# Substitutions in a nanobody directed at an Hsp20/alpha crystallin family protein

The target was an Hsp20/alpha crystallin family protein from a Bryobacteraceae bacterium.

Target sequence: MTVFLFSAPRQVAEWSPAVDIYRTVNGWILKFDLAGVRLEDVHVHFGKRCVKLSGVRRDSMLEDFCTHYSMEITYSRFERTVDLPEDLDAVKSRLEYQDGILLVRITRREEKTNE

Starting nanobody, numbered sequentially along the chain: QVQLQESGGGLVQAGGSLRLSCAASGSSISKYVVDWDRQAPGKQRELVATIARNGLTIYADSVKGRFTISRDNAKNTVYLQMNSLKPEDTAVYYCNAADEDSLDEDDDYWGQGTQVTVSS

Computed backbone of the complex, before any changes:
């Protein structure tokens, strides 16, 4: 009887979270579906014209007495880049995280009078 | 209302480090979203980093991996640790505190700014 060796999985980042993009009067709202992601594992970066989301969704289930039967949830590092049609240099933003939903609210800064 | 005082700027060689402080008085800094912005001569002000009330952070991609924003509630201070500094980081750095629900910049609190100069 011959036993075949199995190759390791190829990918480190396997999940690209879904996002809804809203245009507002003063900017943008990005709503990411991050179900099961811990707050401390969420990272947000702004490029010139994009919002970059990254992190990891960890599987906290540790059960010694079971085998995988049907596995549909991806527990891996994740990345998502959202391109926007304007520069993000002069903005302010608000982050809210609740029930696995990340809201990134982006508003344009108005020019401030120094006097 | 809160008053903000930046400190920690100066002249540093490329590759060096600085830590900026934004010390708050009059109110707890933990009640606000705090930004560090910067403005180089002849350029528009740009966002560097944000720390939200819940501790989530945003960074400009240009400073990713080099700068870290943090908050010390006991000292009522927000910090910007700047490592691996480049001449392109030369600017006046401002801290800004805002109510999470306010969209009007007239309601924001600004510090006076601190100069960071990075020589090659």
């Amino acid at each position: 009887m011959t036993v075949f060796l199995f190759s390791a999985p190829r990918q480190v980042a396997e999940w690209s979270p879904a996002v809804d993009i809203y245009r507002t009067v003063n900017g943008w709202i990005l709503k990411f579906d991050l179900a099961g992601v811990r707050l401390e594992d969420v990272h947000v970066h702004f490029g010139k014209r994009c919002v970059k989301l990254s992190g990891v969704r960890r599987d906290s289930m540790l059960e010694d007495f079971c085998t995988h039967y049907s596995m549909e949830i991806t527990y891996s590092r994740f990345e998502r880049t959202v391109d926007l049609p304007e520069d993000l240099d002069a903005v302010k933003s608000r982050l809210e995280y609740q029930d696995g939903i990340l809201l990134v609210r982006i508003t344009r800064r108005e020019e401030k009078t120094n006097e | 209302q809160v008053q903000l005082q930046e400190s920690g700027g100066g002249l540093v060689q490329a590759g060096g480090s600085l830590r900026l402080s934004c010390a708050a008085s009059g109110s707890s800094i933990s009640k606000y979203v705090v930004d560090w912005d910067r403005q180089a001569p002849g350029k528009q002000r740009e966002l560097v980093a944000t720390i939200a009330r819940n501790g989530l952070t945003i960074y400009a991609d240009s400073v990713k991996g080099r700068f870290t924003i943090s908050r010390d509630n006991a000292k009522n201070t927000v910090y910007l640790q700047m490592n691996s500094l480049k001449p392109e980081d030369t600017a006046v750095y401002y801290c800004n505190a805002a109510d999470e629900d306010s969209l009007d910049e007239d309601d924001d609190y600004w510090g006076q700014g601190t100069q960071v100069t990075v020589s090659s």

All structures and binding outcomes described here were computed rather than measured.

## 1. Ser102→Gly and Asp108→Asn

With Ser102→Gly and Asp108→Asn applied to CDR3, predicted binding was greatly reduced. Asp108 had formed salt bridges with target Lys92 and Arg109, whereas Ser102 had only grazed the target. The mutant could not be placed reliably. Loss of the negative charge was the likelier cause, although the two substitutions were not separated.

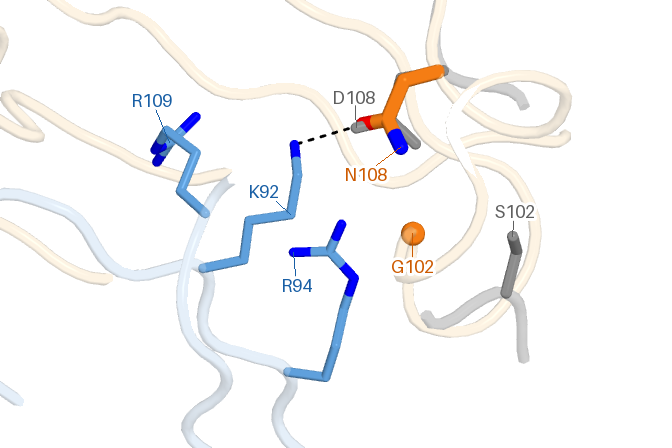
Asp108→Asn and Ser102→Gly, with old side chains in gray, new ones in orange, and target Lys92, Arg94 and Arg109 in blue. Here and below, any dashes link polar atoms that lie close in one sampled model; the text follows the consensus of the predictions, so the two can differ.

## 2. Glu105→Phe

When Glu105→Phe was put into CDR3, predicted affinity fell. The glutamate had made a salt bridge with target Arg109 and a hydrogen bond to the backbone of target Glu110. Phenylalanine lay against target Asn26, Lys92, Thr107 and Glu110, but this packing apparently could not replace the polar bonds. Binder Leu103 also lost its backbone hydrogen bond to target Lys92.

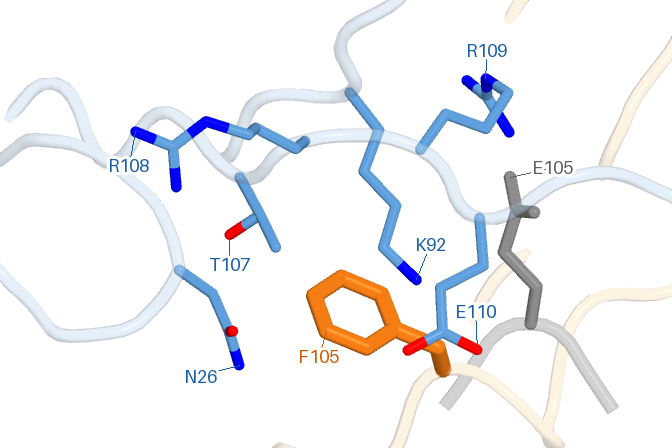
Glu105→Phe among target Asn26, Lys92, Thr107, Arg109 and Glu110.

## 3. Asp108→Ser

The effect of Asp108→Ser was to weaken the modelled interaction severely, leaving no dependable binding geometry. Serine, short and neutral, cannot form the aspartate's salt bridges with target Lys92 and Arg109. This single substitution supported the inference that the first mutant had suffered from losing the same carboxylate.

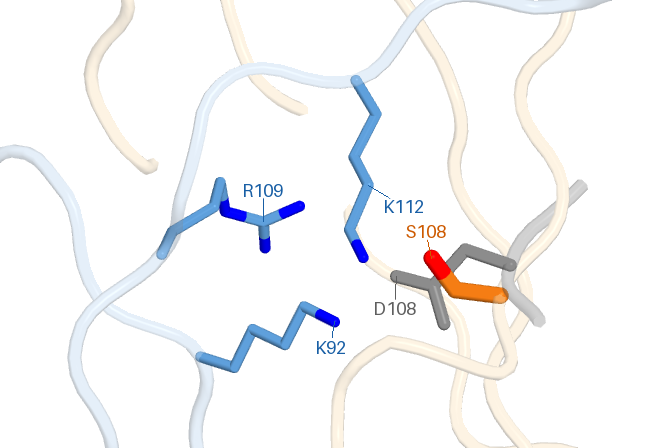
Asp108→Ser beside target Lys92, Arg109 and Lys112.

## 4. Ala98→Trp

The Ala98→Trp mutant showed poorer predicted binding. In place of an alanine that scarcely reached target Arg94, CDR3 now pressed an indole against target Lys92, Ser93 and Arg94. Binder Asn96 gained a hydrogen bond to target Arg109, but binder Val33 lost its packing and Leu103 its backbone hydrogen bond, suggesting that the added bulk displaced its neighbours.

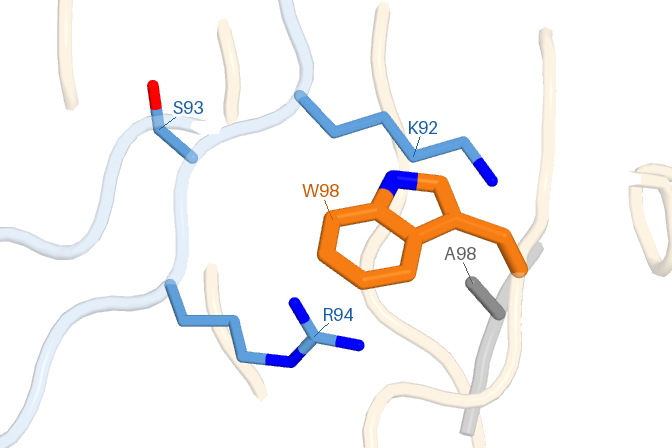
Ala98→Trp beside target Lys92, Ser93 and Arg94.

## 5. Glu105→Asp

With Glu105→Asp applied, computed binding was enhanced, and this mutant replaced the starting design as the incumbent. Aspartate kept the salt bridge to target Arg109 and the hydrogen bond to the target Glu110 backbone, and added a salt bridge to target Lys92. Binder Asn96 gained a hydrogen bond to target Arg109, and binder Leu103 settled against target Arg94. The shorter acid seemed to fit this basic patch better, despite lying near the negative charge of Glu110.

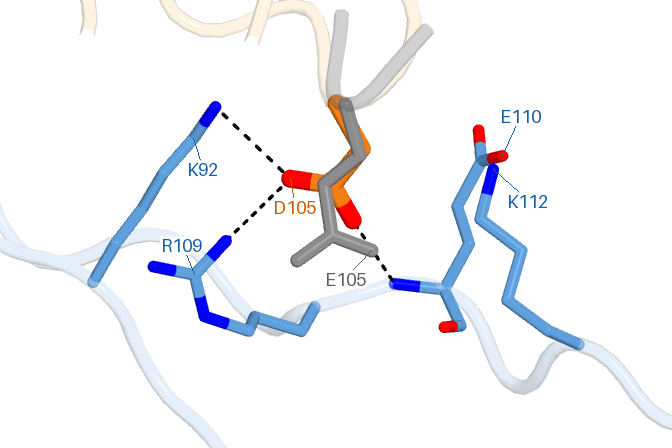
Glu105→Asp among target Lys92, Arg109, Glu110 and Lys112.

## 6. Ile58→Glu and Asp105→Glu

When Ile58→Glu and Asp105→Glu were introduced, predicted affinity fell steeply, and no credible complex emerged. Ile58, in CDR2, had rested on the hydrophobic target residues Val44, Phe46 and Leu95. Since Glu105 merely restored a residue that the starting design had accommodated, the collapse pointed to Glu58, probably through the cost of burying a charge.

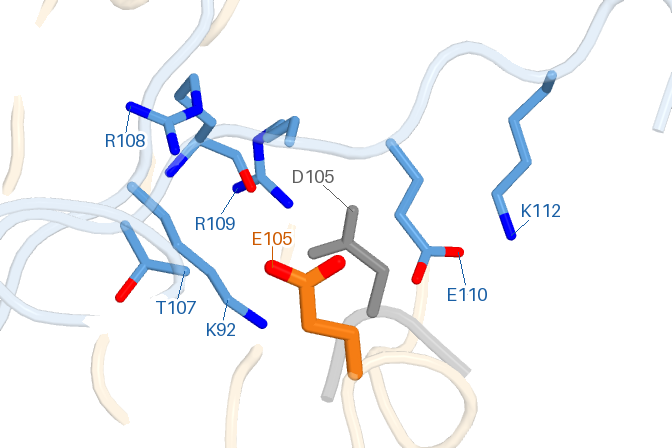
Asp105→Glu near target Lys92, Arg109 and Glu110, with the mutant laid onto the incumbent's pose.

## 7. Val33→Ala

Val33→Ala, in CDR1, left the predicted strength of the interaction about the same and was not carried forward. Valine had packed against target Arg94, which alanine hardly reached. Binder Asp99 and Ser102 lost their backbone hydrogen bonds to that arginine, while binder Asp61 gained contact with target Gly47. The valine's packing appeared dispensable.

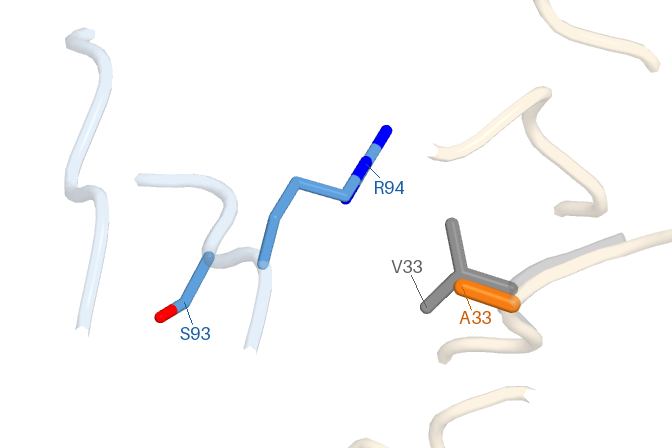
Val33→Ala beside target Ser93 and Arg94.

## 8. Leu56→Gln

The Leu56→Gln mutant showed much poorer predicted binding. This CDR2 leucine had nestled among target Leu39, Val42 and Leu95. Glutamine still touched both leucines and hydrogen-bonded to the Val42 backbone, but a polar amide was presumably ill suited to so oily a site. Binder Asp99, Ser102 and Leu103 also lost backbone hydrogen bonds to the target.

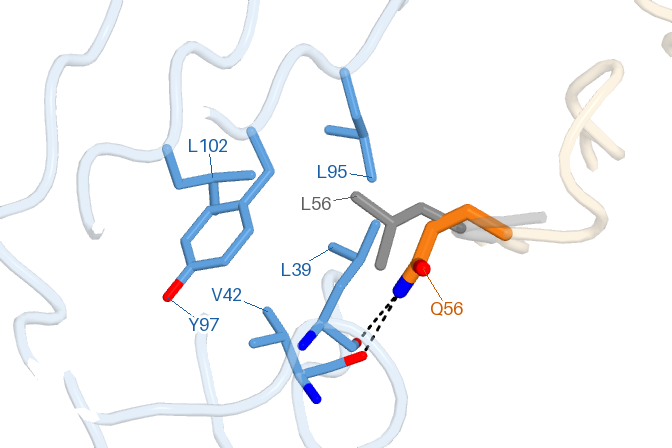
Leu56→Gln among target Leu39, Val42, Leu95, Tyr97 and Leu102.

## 9. Val33→Met, Asn54→Lys and Leu103→Trp

With Val33→Met, Asn54→Lys and Leu103→Trp applied, predicted binding was reduced. Methionine preserved the packing on target Arg94, and position 54 in CDR2 remained peripheral. Tryptophan spread across target Ser93, Arg94 and Arg105 but lacked the leucine's backbone hydrogen bond to target Lys92. Binder Asp105 also lost its salt bridge to target Arg109. A disturbed CDR3 was a plausible cause, though no single substitution could be blamed.

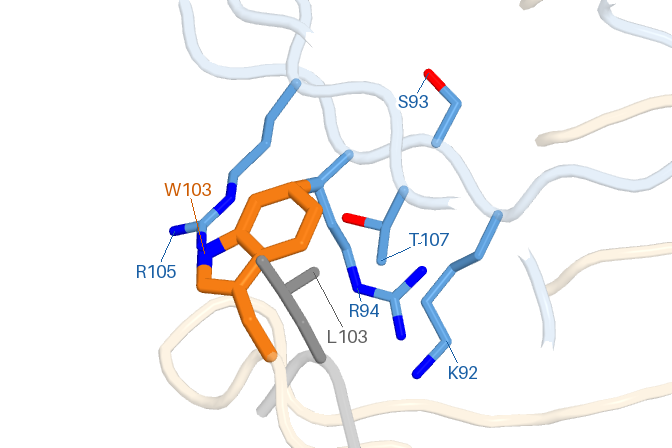
Leu103→Trp near target Lys92, Ser93, Arg94, Arg105 and Thr107.

## 10. Tyr59→Leu, Ser102→His and Leu103→Val

When Tyr59→Leu, Ser102→His and Leu103→Val entered the binder, computed affinity fell. Position 59 in CDR2 still paired its backbone with target Val44 and Phe46 and leaned on target His45, and position 102 kept its backbone bond to target Arg94. Val103, however, lost the leucine's bond to target Lys92 and most of its packing on Arg94, and binder Asp105 again lost its salt bridge to target Arg109. The contacts implicated position 103, although it was not changed alone.

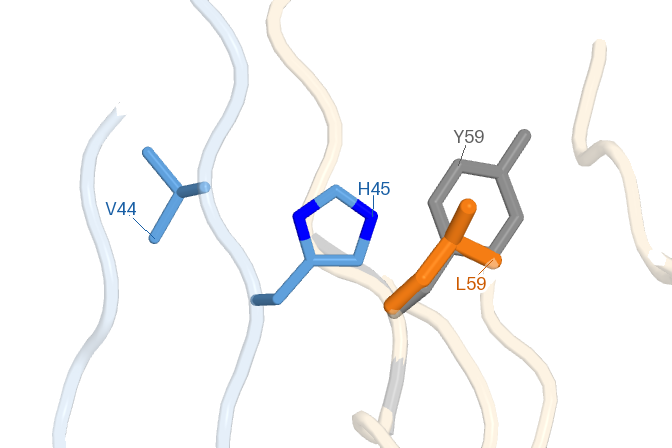
Tyr59→Leu beside target Val44 and His45.

## 11. Asp106→Gln

Asp106→Gln left modelled binding essentially unchanged, and the incumbent was retained. This CDR3 aspartate had sat near the like charge of target Glu110, which glutamine only brushed. Removing the potential repulsion brought no evident benefit, perhaps because water screened it.

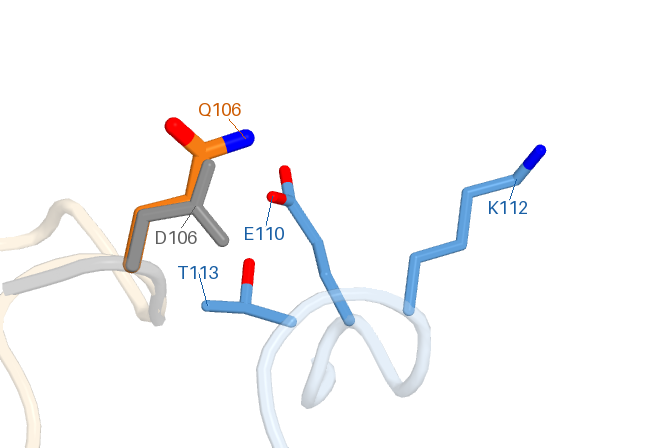
Asp106→Gln near target Glu110, Lys112 and Thr113.

## 12. Leu56→Thr and Asn96→His

The mutant carrying Leu56→Thr and Asn96→His showed far poorer predicted binding, and its position on the target was uncertain. Threonine is smaller and more polar than the leucine that had contacted target Leu39, Val42 and Leu95, so the result echoed Leu56→Gln. Replacing Asn96, a CDR3 hydrogen-bond partner of target Arg109, may also have contributed.

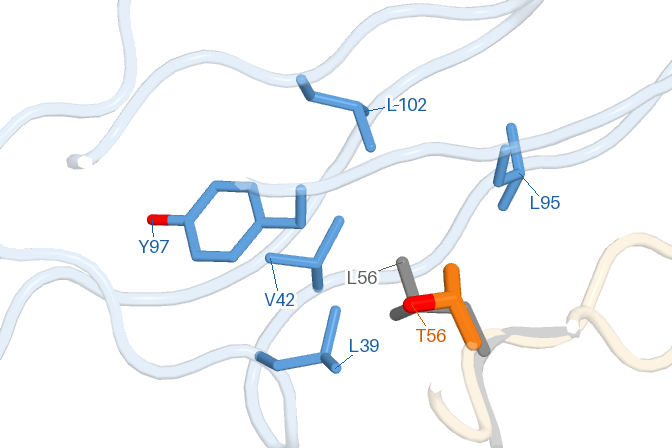
Leu56→Thr with target Leu39, Val42, Leu95, Tyr97 and Leu102.

## 13. Thr57→Val, Asp104→Asn and Asp105→His

With Thr57→Val, Asp104→Asn and Asp105→His applied, expected binding was sharply reduced. Position 57 in CDR2 stayed marginal, and Asn104 removed a negative charge from beside target Glu110. His105 made hydrogen bonds involving target Lys92 and the target Arg108 backbone, but lost the aspartate's salt bridges to target Lys92 and Arg109. That loss was the most plausible cause, although the other substitutions could not be excluded.

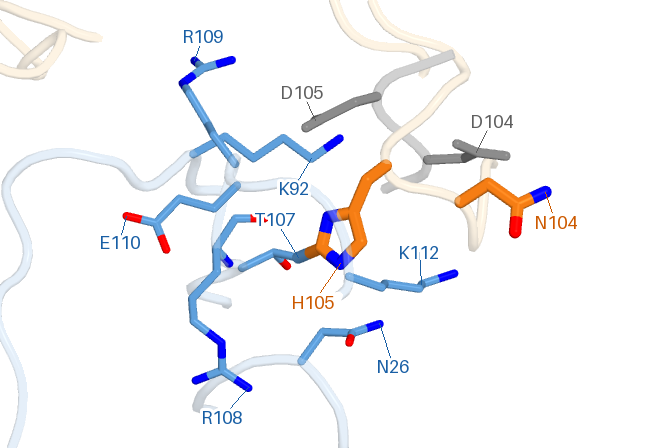
Asp105→His and Asp104→Asn near target Lys92, Arg108, Arg109 and Glu110.

## 14. Asp105→Tyr, Asp106→Gln and Asp108→Tyr

When Asp105→Tyr, Asp106→Gln and Asp108→Tyr were combined, predicted affinity dropped heavily, with no trustworthy arrangement of the complex. Asp106→Gln had been neutral alone, so suspicion fell on the tyrosines, each of which put a bulky, uncharged ring where a carboxylate had paired with target Lys92 and Arg109.

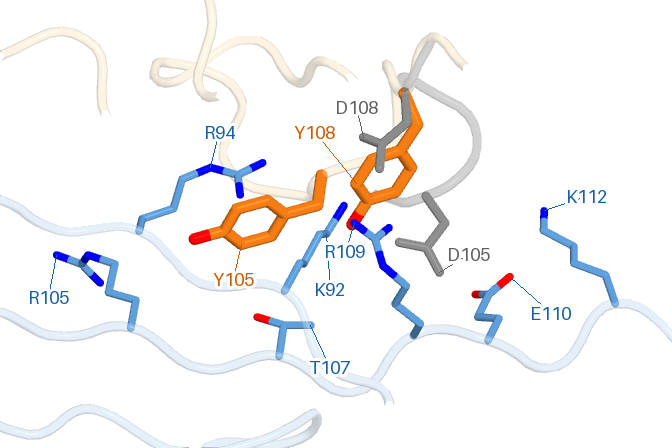
Asp105→Tyr and Asp108→Tyr near target Lys92, Arg94, Arg109 and Glu110, with the mutant laid onto the incumbent's pose.

## 15. Ser102→Asp and Asp105→Glu

Together, Ser102→Asp and Asp105→Glu weakened the predicted interaction. Position 102 lost its backbone hydrogen bond to target Arg94, and Glu105 only skimmed target Lys92, forming neither of the aspartate's salt bridges. The outcome agreed with the earlier preference for Asp105 and left the share of Asp102 unresolved. Extra negative charge near the basic patch was evidently not sufficient.

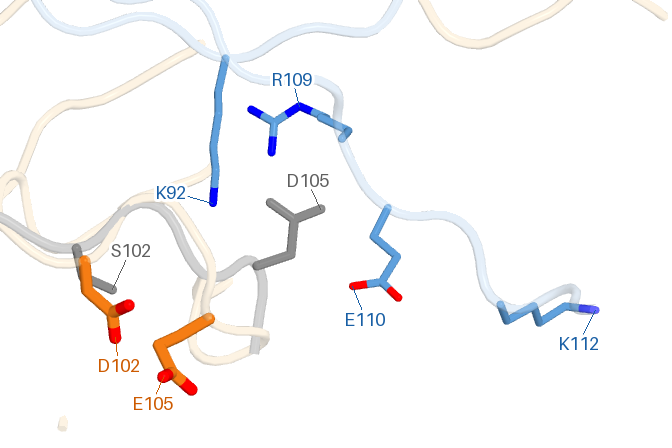
Asp105→Glu and Ser102→Asp near target Lys92, Arg109, Glu110 and Lys112.

## 16. Thr50→Leu, Asn96→Ala and Asp99→Arg

The mutant combining Thr50→Leu, Asn96→Ala and Asp99→Arg showed better predicted binding and became the incumbent. In CDR2, Leu50 packed against target Ser93, which threonine had hardly reached. In CDR3, Ala96 gave up the hydrogen bond to target Arg109, while position 99 kept its backbone bond to target Arg94 despite the charge reversal. Fuller packing at position 50 was the most visible explanation, but was not tested separately.

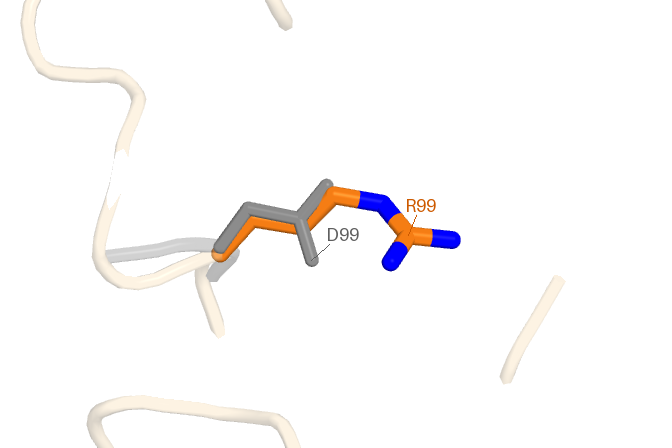
Asp99→Arg, with no target residue close enough to be drawn.

## 17. Ala96→Asn and Ala98→Gly

With Ala96→Asn and Ala98→Gly applied, predicted binding was enhanced, and both were carried forward. Direct contacts explained little: before and after, position 96 only grazed target Arg109, and position 98 target Arg94. Elsewhere, binder Asp108 gained a salt bridge to Arg94, while binder Glu100 lost its backbone bond to it. Glycine may have let CDR3 settle differently, consistent with the penalty for tryptophan there, but the restored asparagine could also have mattered.

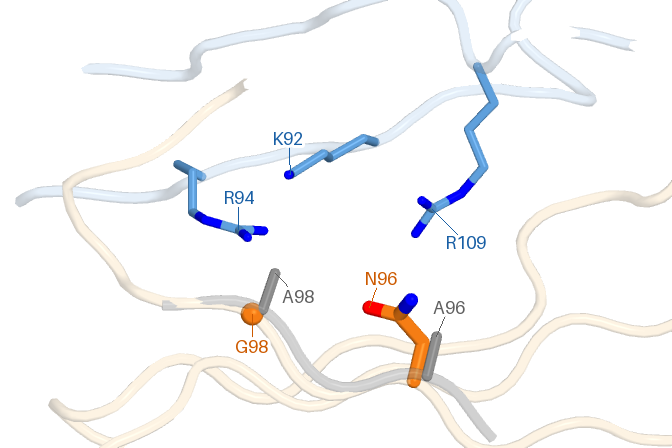
Ala98→Gly and Ala96→Asn near target Lys92, Arg94 and Arg109.

## 18. Arg99→Ser

When Arg99→Ser was put into the binder, predicted affinity held, and the incumbent stayed. Serine kept the backbone hydrogen bond to target Arg94, as aspartate and arginine had, and binder Asn96 regained its bond to target Arg109. The arginine side chain therefore seemed to contribute little.

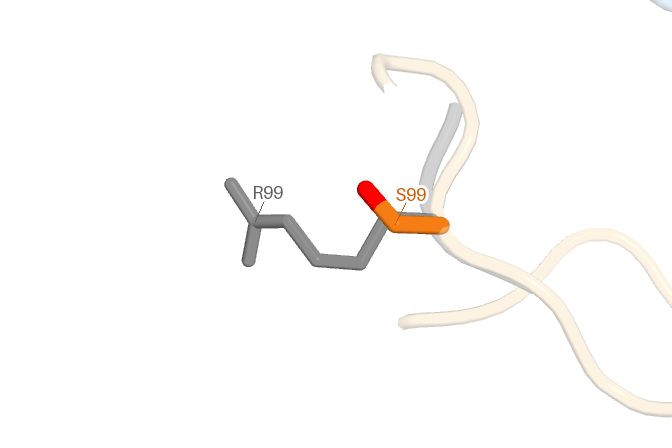
Arg99→Ser, with no target residue near enough to appear.

## The final design and what the predictions favored

The best design was mutant 17, which was predicted to bind far better than the starting nanobody and had a confidently modelled interface. It carried Thr50→Leu, Ala98→Gly, Asp99→Arg and Glu105→Asp.

Final sequence: QVQLQESGGGLVQAGGSLRLSCAASGSSISKYVVDWDRQAPGKQRELVALIARNGLTIYADSVKGRFTISRDNAKNTVYLQMNSLKPEDTAVYYCNAGREDSLDDDDDYWGQGTQVTVSS

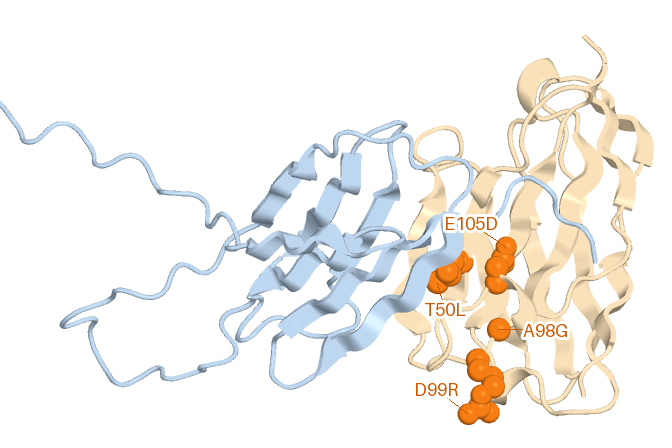
The final complex, with the target in pale blue, the binder in pale orange, and side chains that differ from the start as orange spheres.

The predictions favored well-placed carboxylates against the target's basic patch of Lys92, Arg94 and Arg109. Binder Asp108 bridged all three in the final model, and every mutant lacking it fared far worse. At position 105, aspartate was preferred to glutamate. Binder Asp35 and Asp37 also paired with target Arg109 but were never varied.

They also favored aliphatic side chains in CDR2: Leu56 and Ile58 on the hydrophobic surface of target Leu39, Val42, Val44, Phe46 and Leu95, and probably Leu50 against target Ser93. Alongside these, binder Tyr59 and Asp61 paired with a target strand through their backbones. In CDR3, a small residue at 98 and leucine at 103 appeared preferable, though much of that evidence came from combined substitutions. Binder positions 33, 99 and 106 tolerated the single changes tried.

The predictions disfavored removing the charge at binder position 105 or 108, placing polar groups at 56 or 58, and crowding CDR3 with large aromatic rings, even where those rings touched more of the target.